Student: The target is an RNA helicase from Bacillota, possibly just one domain of it: MKRLKIMLDFISGPLWKDVFDTQKKELVTGIEVVDNDEYLQKINEEIQALYSFYYKINYNNEPVYFDKKQERLDKEKMLDLLGRLIDRINEINDGSFVIDDRETERIRNL

The starting nanobody, numbered sequentially, is: QVQLVESGGGLVQAEGSLRLSCLVSGDPVDFSYMGWYRQAPGKQREFVARINAFGFRDYADSVRGRFTISKDNSKKTLYLQMGSLQPEDTAVYYCRLITFESYWGQGTQVTVSS

All structures and binding effects here are computed, not measured.

What does T99->S do?

Tutor: The model finds it about as likely to bind. Threonine and serine at this CDR3 position both only graze target F10 and I11, so the lost methyl probably contributes little. The parent sequence stays.

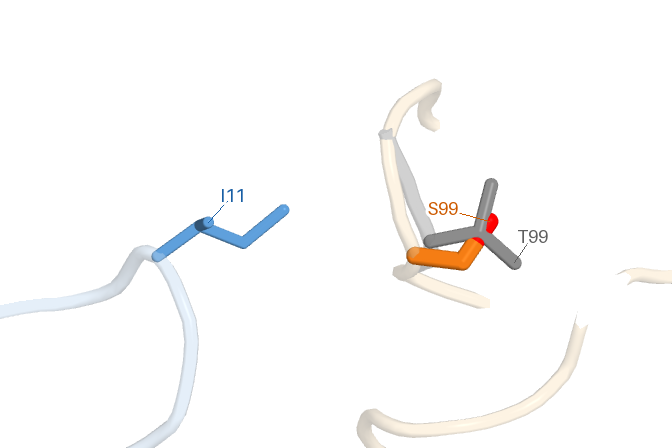
T99->S near target I11, with the old side chain gray, the new one orange and target residues blue. The close-ups each come from a single predicted structure, whose polar contacts are dashed; the text counts only contacts that most of the models share.

Student: How about Y33->S + R50->I?

Tutor: That mutant is far less likely to bind, by the model, and has no reliable pose. In the parent, CDR2's R50 lies against target W16 and forms a salt bridge with target D9, while CDR1's Y33 brushes both. Isoleucine cannot make that bridge, but the two mutations' effects can't be separated.

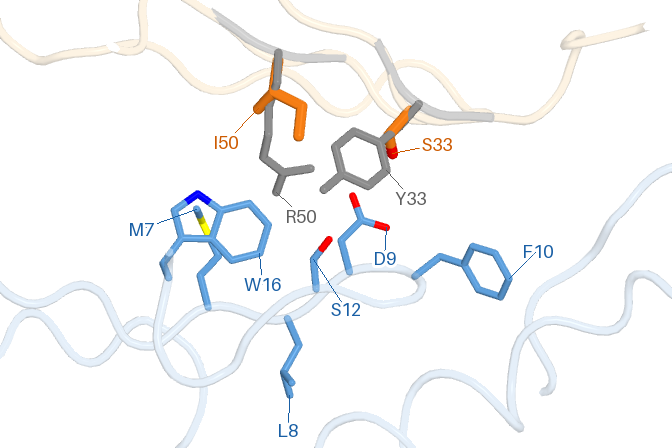
Y33->S + R50->I overlaid on the parent's pose, near target D9, S12 and W16.

Student: And F31->L + I98->K?

Tutor: Predicted binding becomes more likely, making this the parent sequence. In CDR1, L31 keeps phenylalanine's contacts with target F10, I57 and V64 and adds Y55, so leucine may fit this hydrophobic patch better. In CDR3, K98 skims target I11 and S12, where isoleucine had no stable contact. Binder R50 also switches its salt bridge from target D9 to D18, close to the like-charged K5. Neither mutation can take sole credit.

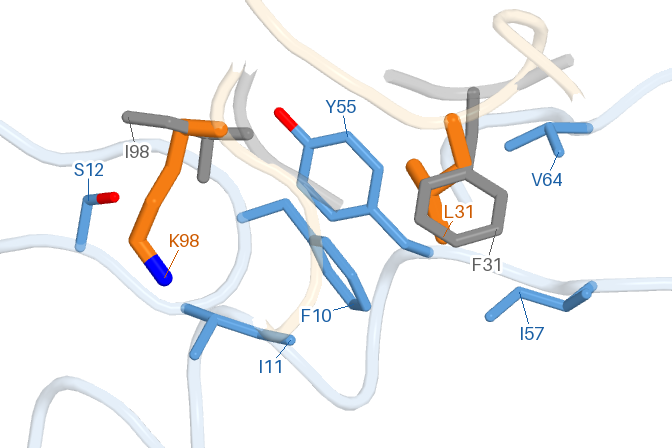
F31->L + I98->K with target F10, I11, S12, Y55, I57 and V64.

Student: What happens with F100->D?

Tutor: The modelled chance of binding falls sharply. CDR3's F100 rests against target F10 and I11, whereas aspartate holds no contact, and binder L31 loses target F10, I57 and V64. A charge probably sits poorly beside this nonpolar surface.

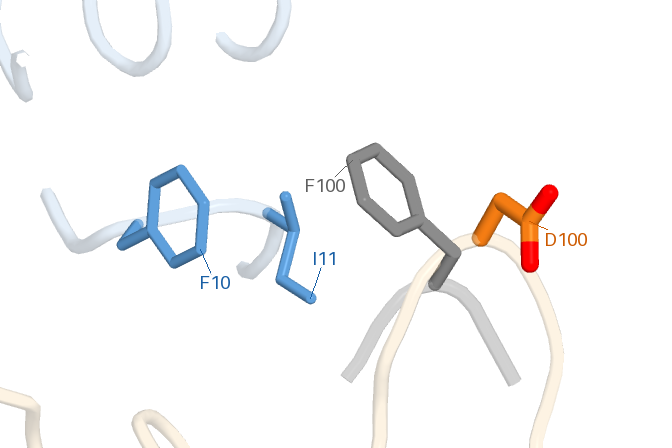
F100->D beside target F10 and I11.

Student: What about F54->Y + F100->Y?

Tutor: By the model, it is much less likely to bind. Y100 retains target F10 and I11, but in CDR2, Y54 keeps only target Y55 of the Y55, Y65 and F66 cluster that phenylalanine touches. That casts suspicion on the hydroxyl at 54, though this pair alone can't prove it.

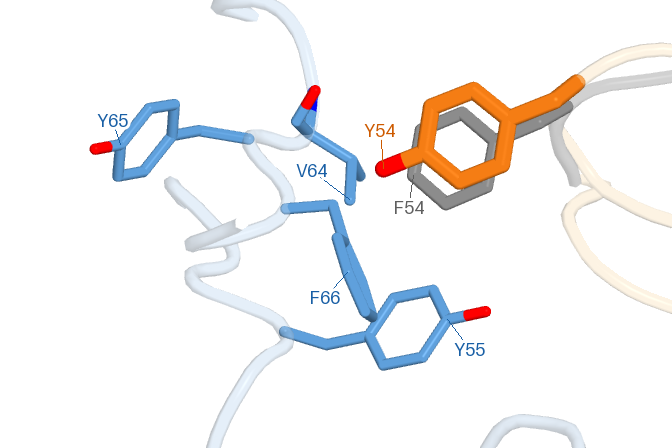
F54->Y with target Y55, V64, Y65 and F66.

Student: How does N52->D + D58->P fare?

Tutor: Binding is far less likely in the prediction, with no dependable pose. Both positions lie in CDR2. N52 hydrogen-bonds to target D9, which an aspartate could repel, and proline cannot replace D58's salt bridges to target K5 and R102. Either change could be responsible.

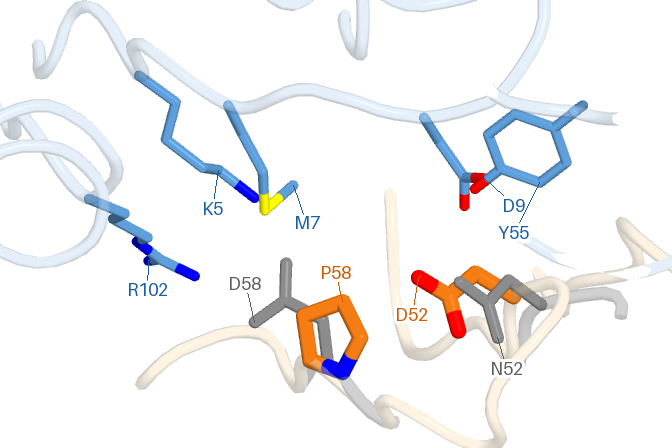
N52->D + D58->P overlaid on the parent's pose, near target K5, D9 and R102.

Student: And L31->Y + Y33->R?

Tutor: This one is less likely to bind, according to the model. Y31 loses leucine's hold on the hydrophobic patch. R33 merely grazes target I11, where tyrosine hydrogen-bonds to target S12 and leans on W16. The pose shifts too, breaking binder N52's bond to target D9 and framework D61's salt bridge to target R3.

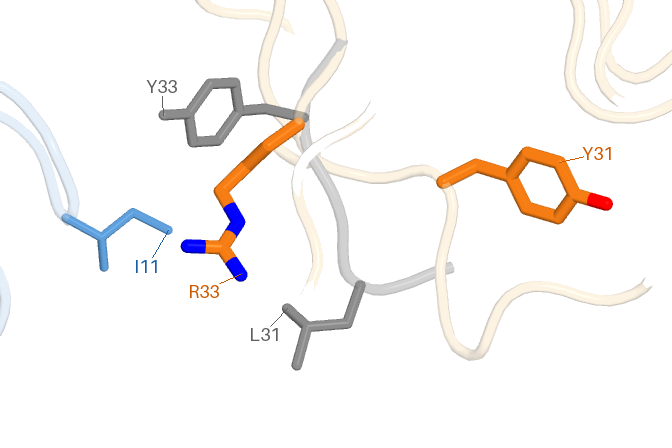
L31->Y + Y33->R near target I11, with the old binder overlaid on the new pose.

Student: What comes of L31->I + D58->Y?

Tutor: The model rates it far less likely to bind and settles on no trustworthy pose. Isoleucine keeps position 31 hydrophobic, while tyrosine removes the charge that pairs with target K5 and R102. I suspect the lost charge, but isoleucine's different branching may matter too.

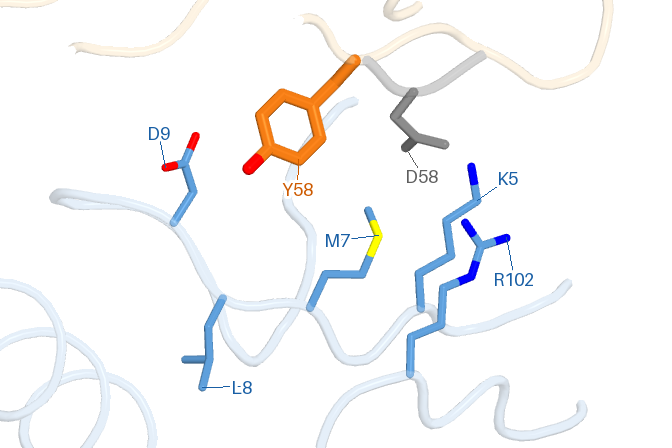
D58->Y with target K5, M7, D9 and R102.

Student: And R50->E + T99->D?

Tutor: Predicted binding is much less likely, again without a credible pose. Glutamate puts a negative charge where arginine pairs with target D18, and D99 puts another near the nonpolar target I11. Both are plausible causes.

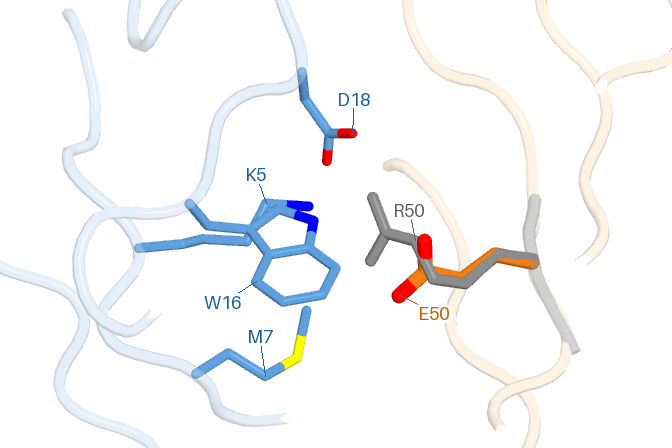
R50->E overlaid on the parent's pose, with target K5, M7, W16 and D18.

Student: What does F100->Y do alone?

Tutor: It leaves the modelled likelihood of binding about unchanged, so the parent sequence stands. Tyrosine covers target F10 and I11 as phenylalanine does. This points to F54->Y as the damaging half of the earlier pair.

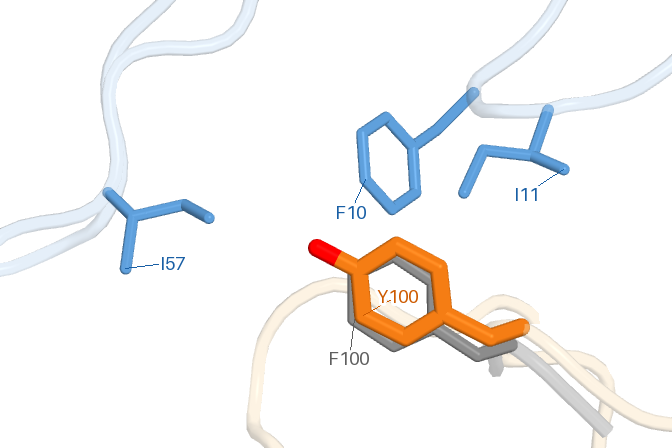
F100->Y with target F10, I11 and I57.

Student: And D58->Q?

Tutor: The mutant is far less likely to bind, by the model. Glutamine touches target M7 but makes neither salt bridge to target K5 and R102, and new contacts from binder Y33 to target D9 don't compensate. Together with the proline and tyrosine mutants, this suggests that position 58 needs its negative charge.

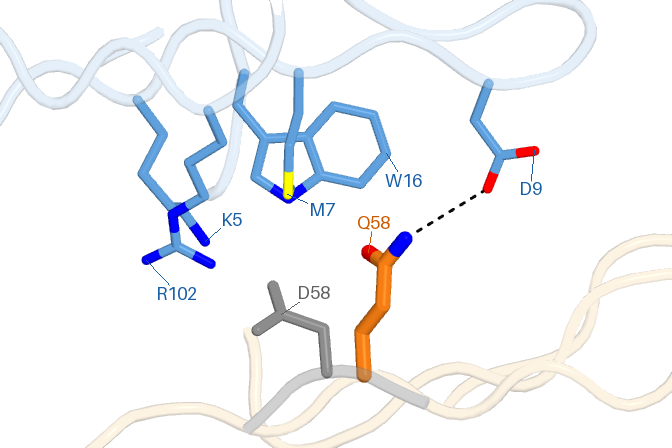
D58->Q with target K5, M7 and R102.

Student: How about Y33->T + R57->T?

Tutor: The model sees no real change in the chance of binding. T33 hydrogen-bonds to target D9, perhaps offsetting tyrosine's lost contacts with target S12 and W16. Binder position 57, in CDR2, has no lasting contact either way. Neither mutation is kept.

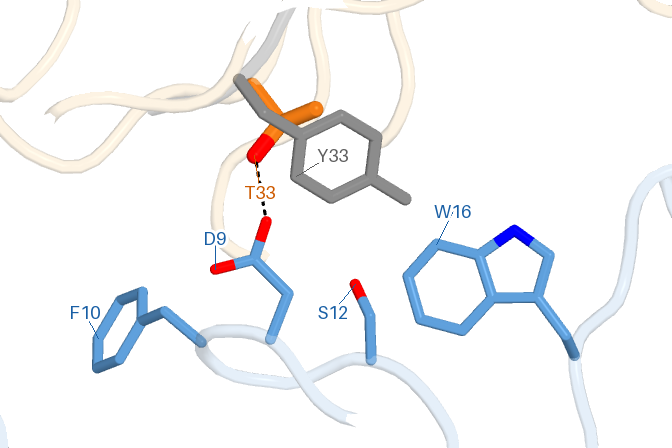
Y33->T with target D9, F10, S12 and W16.

Student: What about D30->P + F56->R?

Tutor: It is more likely to bind, by the model, and becomes the parent sequence. In CDR2, F56 hardly reaches target M7, but R56 lies against it, hydrogen-bonds to the target's L8 backbone and forms a salt bridge with E103. Arginine's long stem and charged tip seem suited to this mixed surface. CDR1's P30 only brushes target I57 and V64, though it may stiffen the loop, so the credit is uncertain.

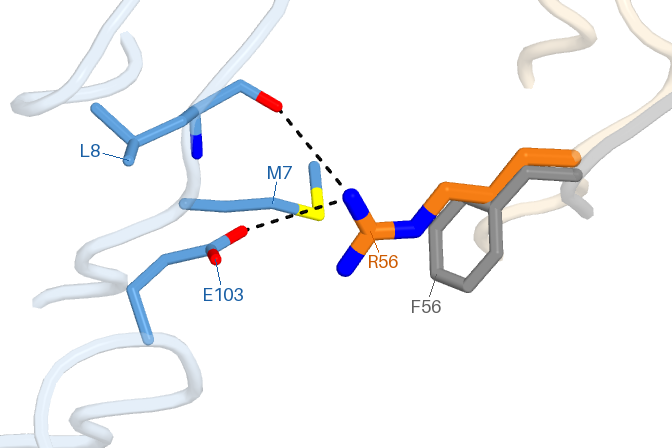
F56->R with target M7, L8 and E103.

Student: And Y33->F + F100->L?

Tutor: Binding is predicted to be about as likely as before, and the parent is retained. F33 touches target S12 just as tyrosine does. L100 gives up phenylalanine's contact with target I11, so that contact looks dispensable here. The earlier trouble with aspartate may owe more to its charge than to the missing ring.

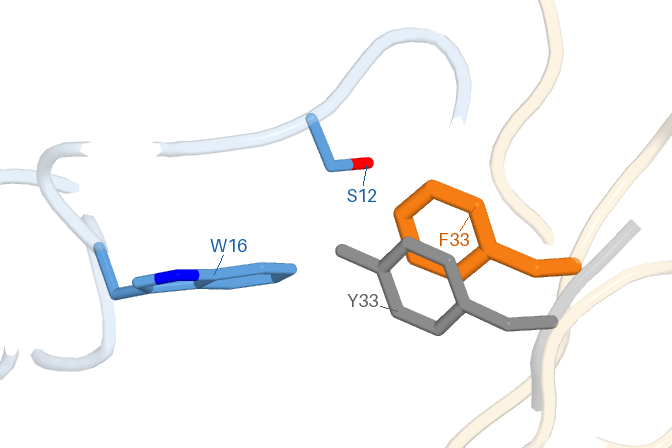
Y33->F with target S12 and W16.

Student: What happens with R50->Q?

Tutor: The computed odds of binding hardly move, so arginine stays. Glutamine still lies against target W16. It loses the salt bridge to target D18 but also removes the like charge near K5, and these may cancel. Backbone hydrogen bonds from framework R45 and F47 to target F20 and D18 also disappear, without evident cost.

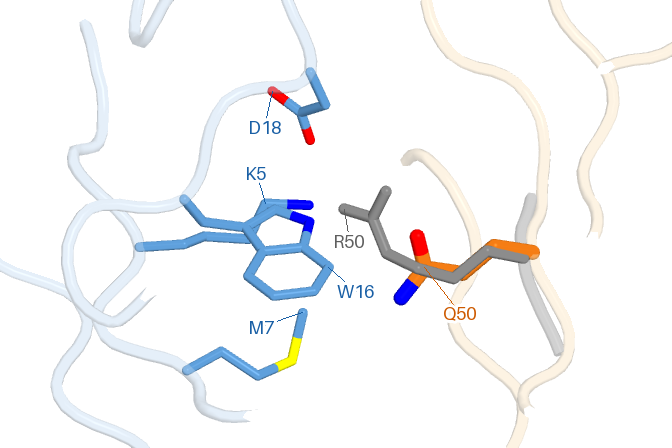
R50->Q with target K5, M7, W16 and D18.

Student: And A53->P?

Tutor: The model makes it more likely to bind, and it is the new parent sequence. Alanine at this CDR2 position has no consistent contact, whereas proline's ring settles against target F10. Binder Y33 gains hydrogen bonds to target D9 and the F10 backbone, and binder L31 trades target Y55 and V64 for P63. Proline probably adds nonpolar contact while steadying the loop.

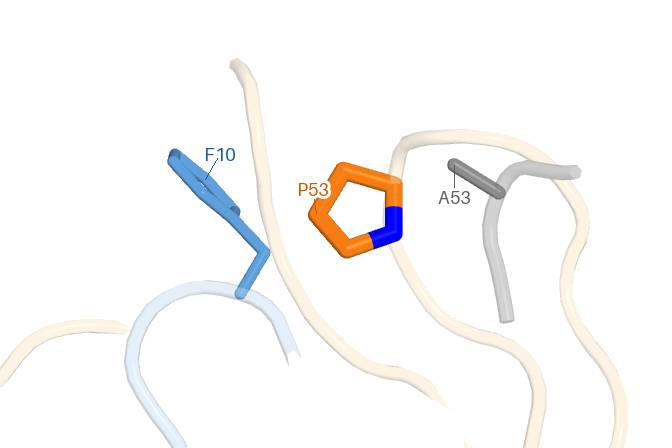
A53->P beside target F10.

Student: What does R50->E do by itself?

Tutor: It makes binding far less likely in the model. Glutamate scarcely reaches target W16 and cannot pair with D18. Since neutral glutamine is tolerated, repulsion from target D18 or the weakened W16 contact explains this better than the lost salt bridge.

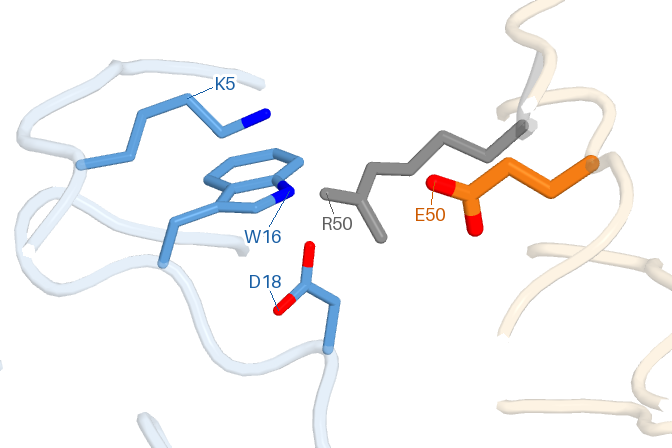
R50->E with target K5, W16 and D18.

Student: And L31->D + F54->Y?

Tutor: That pair is less likely to bind, by the model. D31 keeps target F10 but loses leucine's contacts with I57, N61 and P63. Y54 holds target Y55 and P63 and gains a hydrogen bond to the K56 backbone, yet lets go of F10. Both add polarity to a largely hydrophobic patch, so either may contribute.

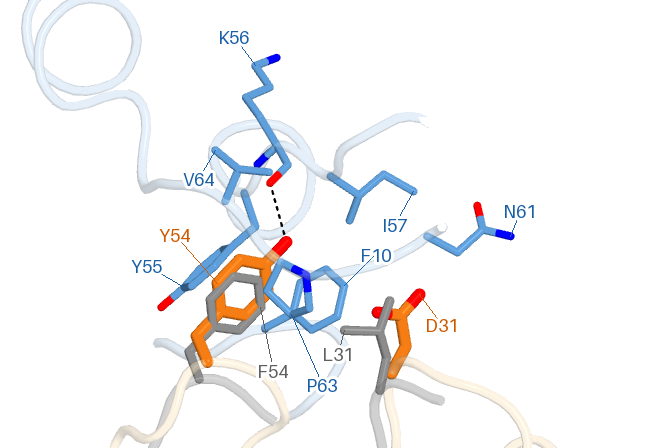
L31->D + F54->Y with target F10, Y55, K56, I57, N61 and P63.

Student: How about R50->F + F54->G?

Tutor: The predicted likelihood of binding drops steeply. F50 contacts target M7 and W16 but lacks the D18 salt bridge. Glycine loses all of F54's contacts with target F10, Y55 and P63, and binder Y33's hydrogen bonds vanish. Removing the ring at 54 is a likely cause, though it isn't isolated.

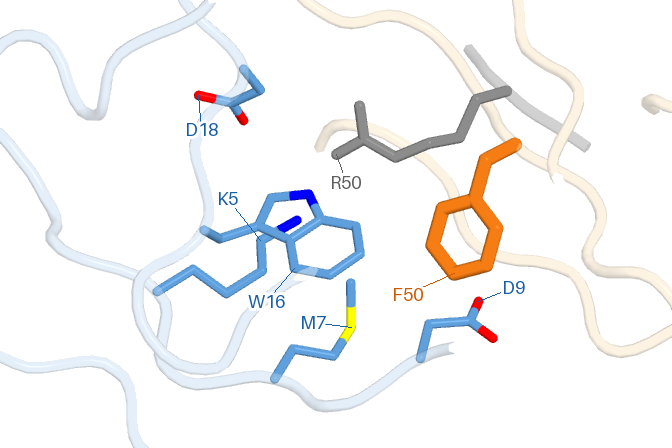
R50->F with target K5, M7, W16 and D18.

Student: Which design is best overall?

Tutor: The one carrying D30->P + F31->L + A53->P + F56->R + I98->K. By the model, it is far more likely to bind than the starting nanobody, and its interface is predicted with confidence: QVQLVESGGGLVQAEGSLRLSCLVSGDPVPLSYMGWYRQAPGKQREFVARINPFGRRDYADSVRGRFTISKDNSKKTLYLQMGSLQPEDTAVYYCRLKTFESYWGQGTQVTVSS

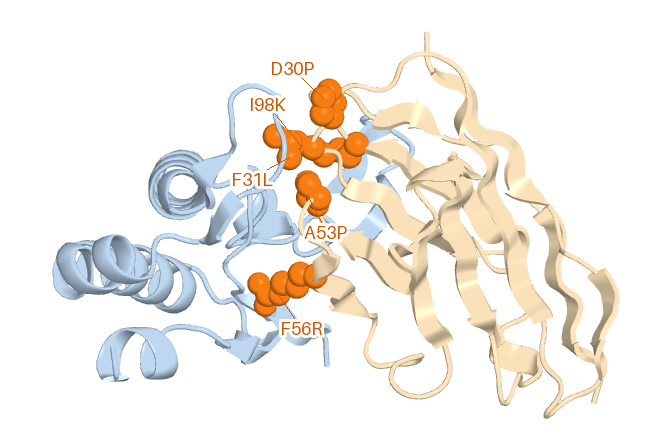
The final complex, with the target pale blue, the binder pale orange and side chains that differ from the start as orange spheres.

Student: So what does this target want from a binder?

Tutor: The predictions favor nonpolar side chains over target F10, Y55, I57 and P63, supplied by binder L31, P53 and F54. Beside that patch, they favor hydrogen-bond donors around target D9: binder Y33, N52 and R56, whose salt bridge is with D9 in the final design. Binder 58 should be negative, facing target K5 and R102. Binder 50 can be arginine or glutamine against target W16.

The framework contributes too, though no mutant probes it: binder R45 and F47 bond to the backbone of target F20 and D18, and binder D61 pairs with target R3 and R102.

Binder positions 33, 57 and 99 allow some variation, as does 100 with tyrosine or leucine. The predictions argue against an acid at 50 or 100, losing the acid at 58, tyrosine or glycine at 54 and, less certainly, a polar residue at 31.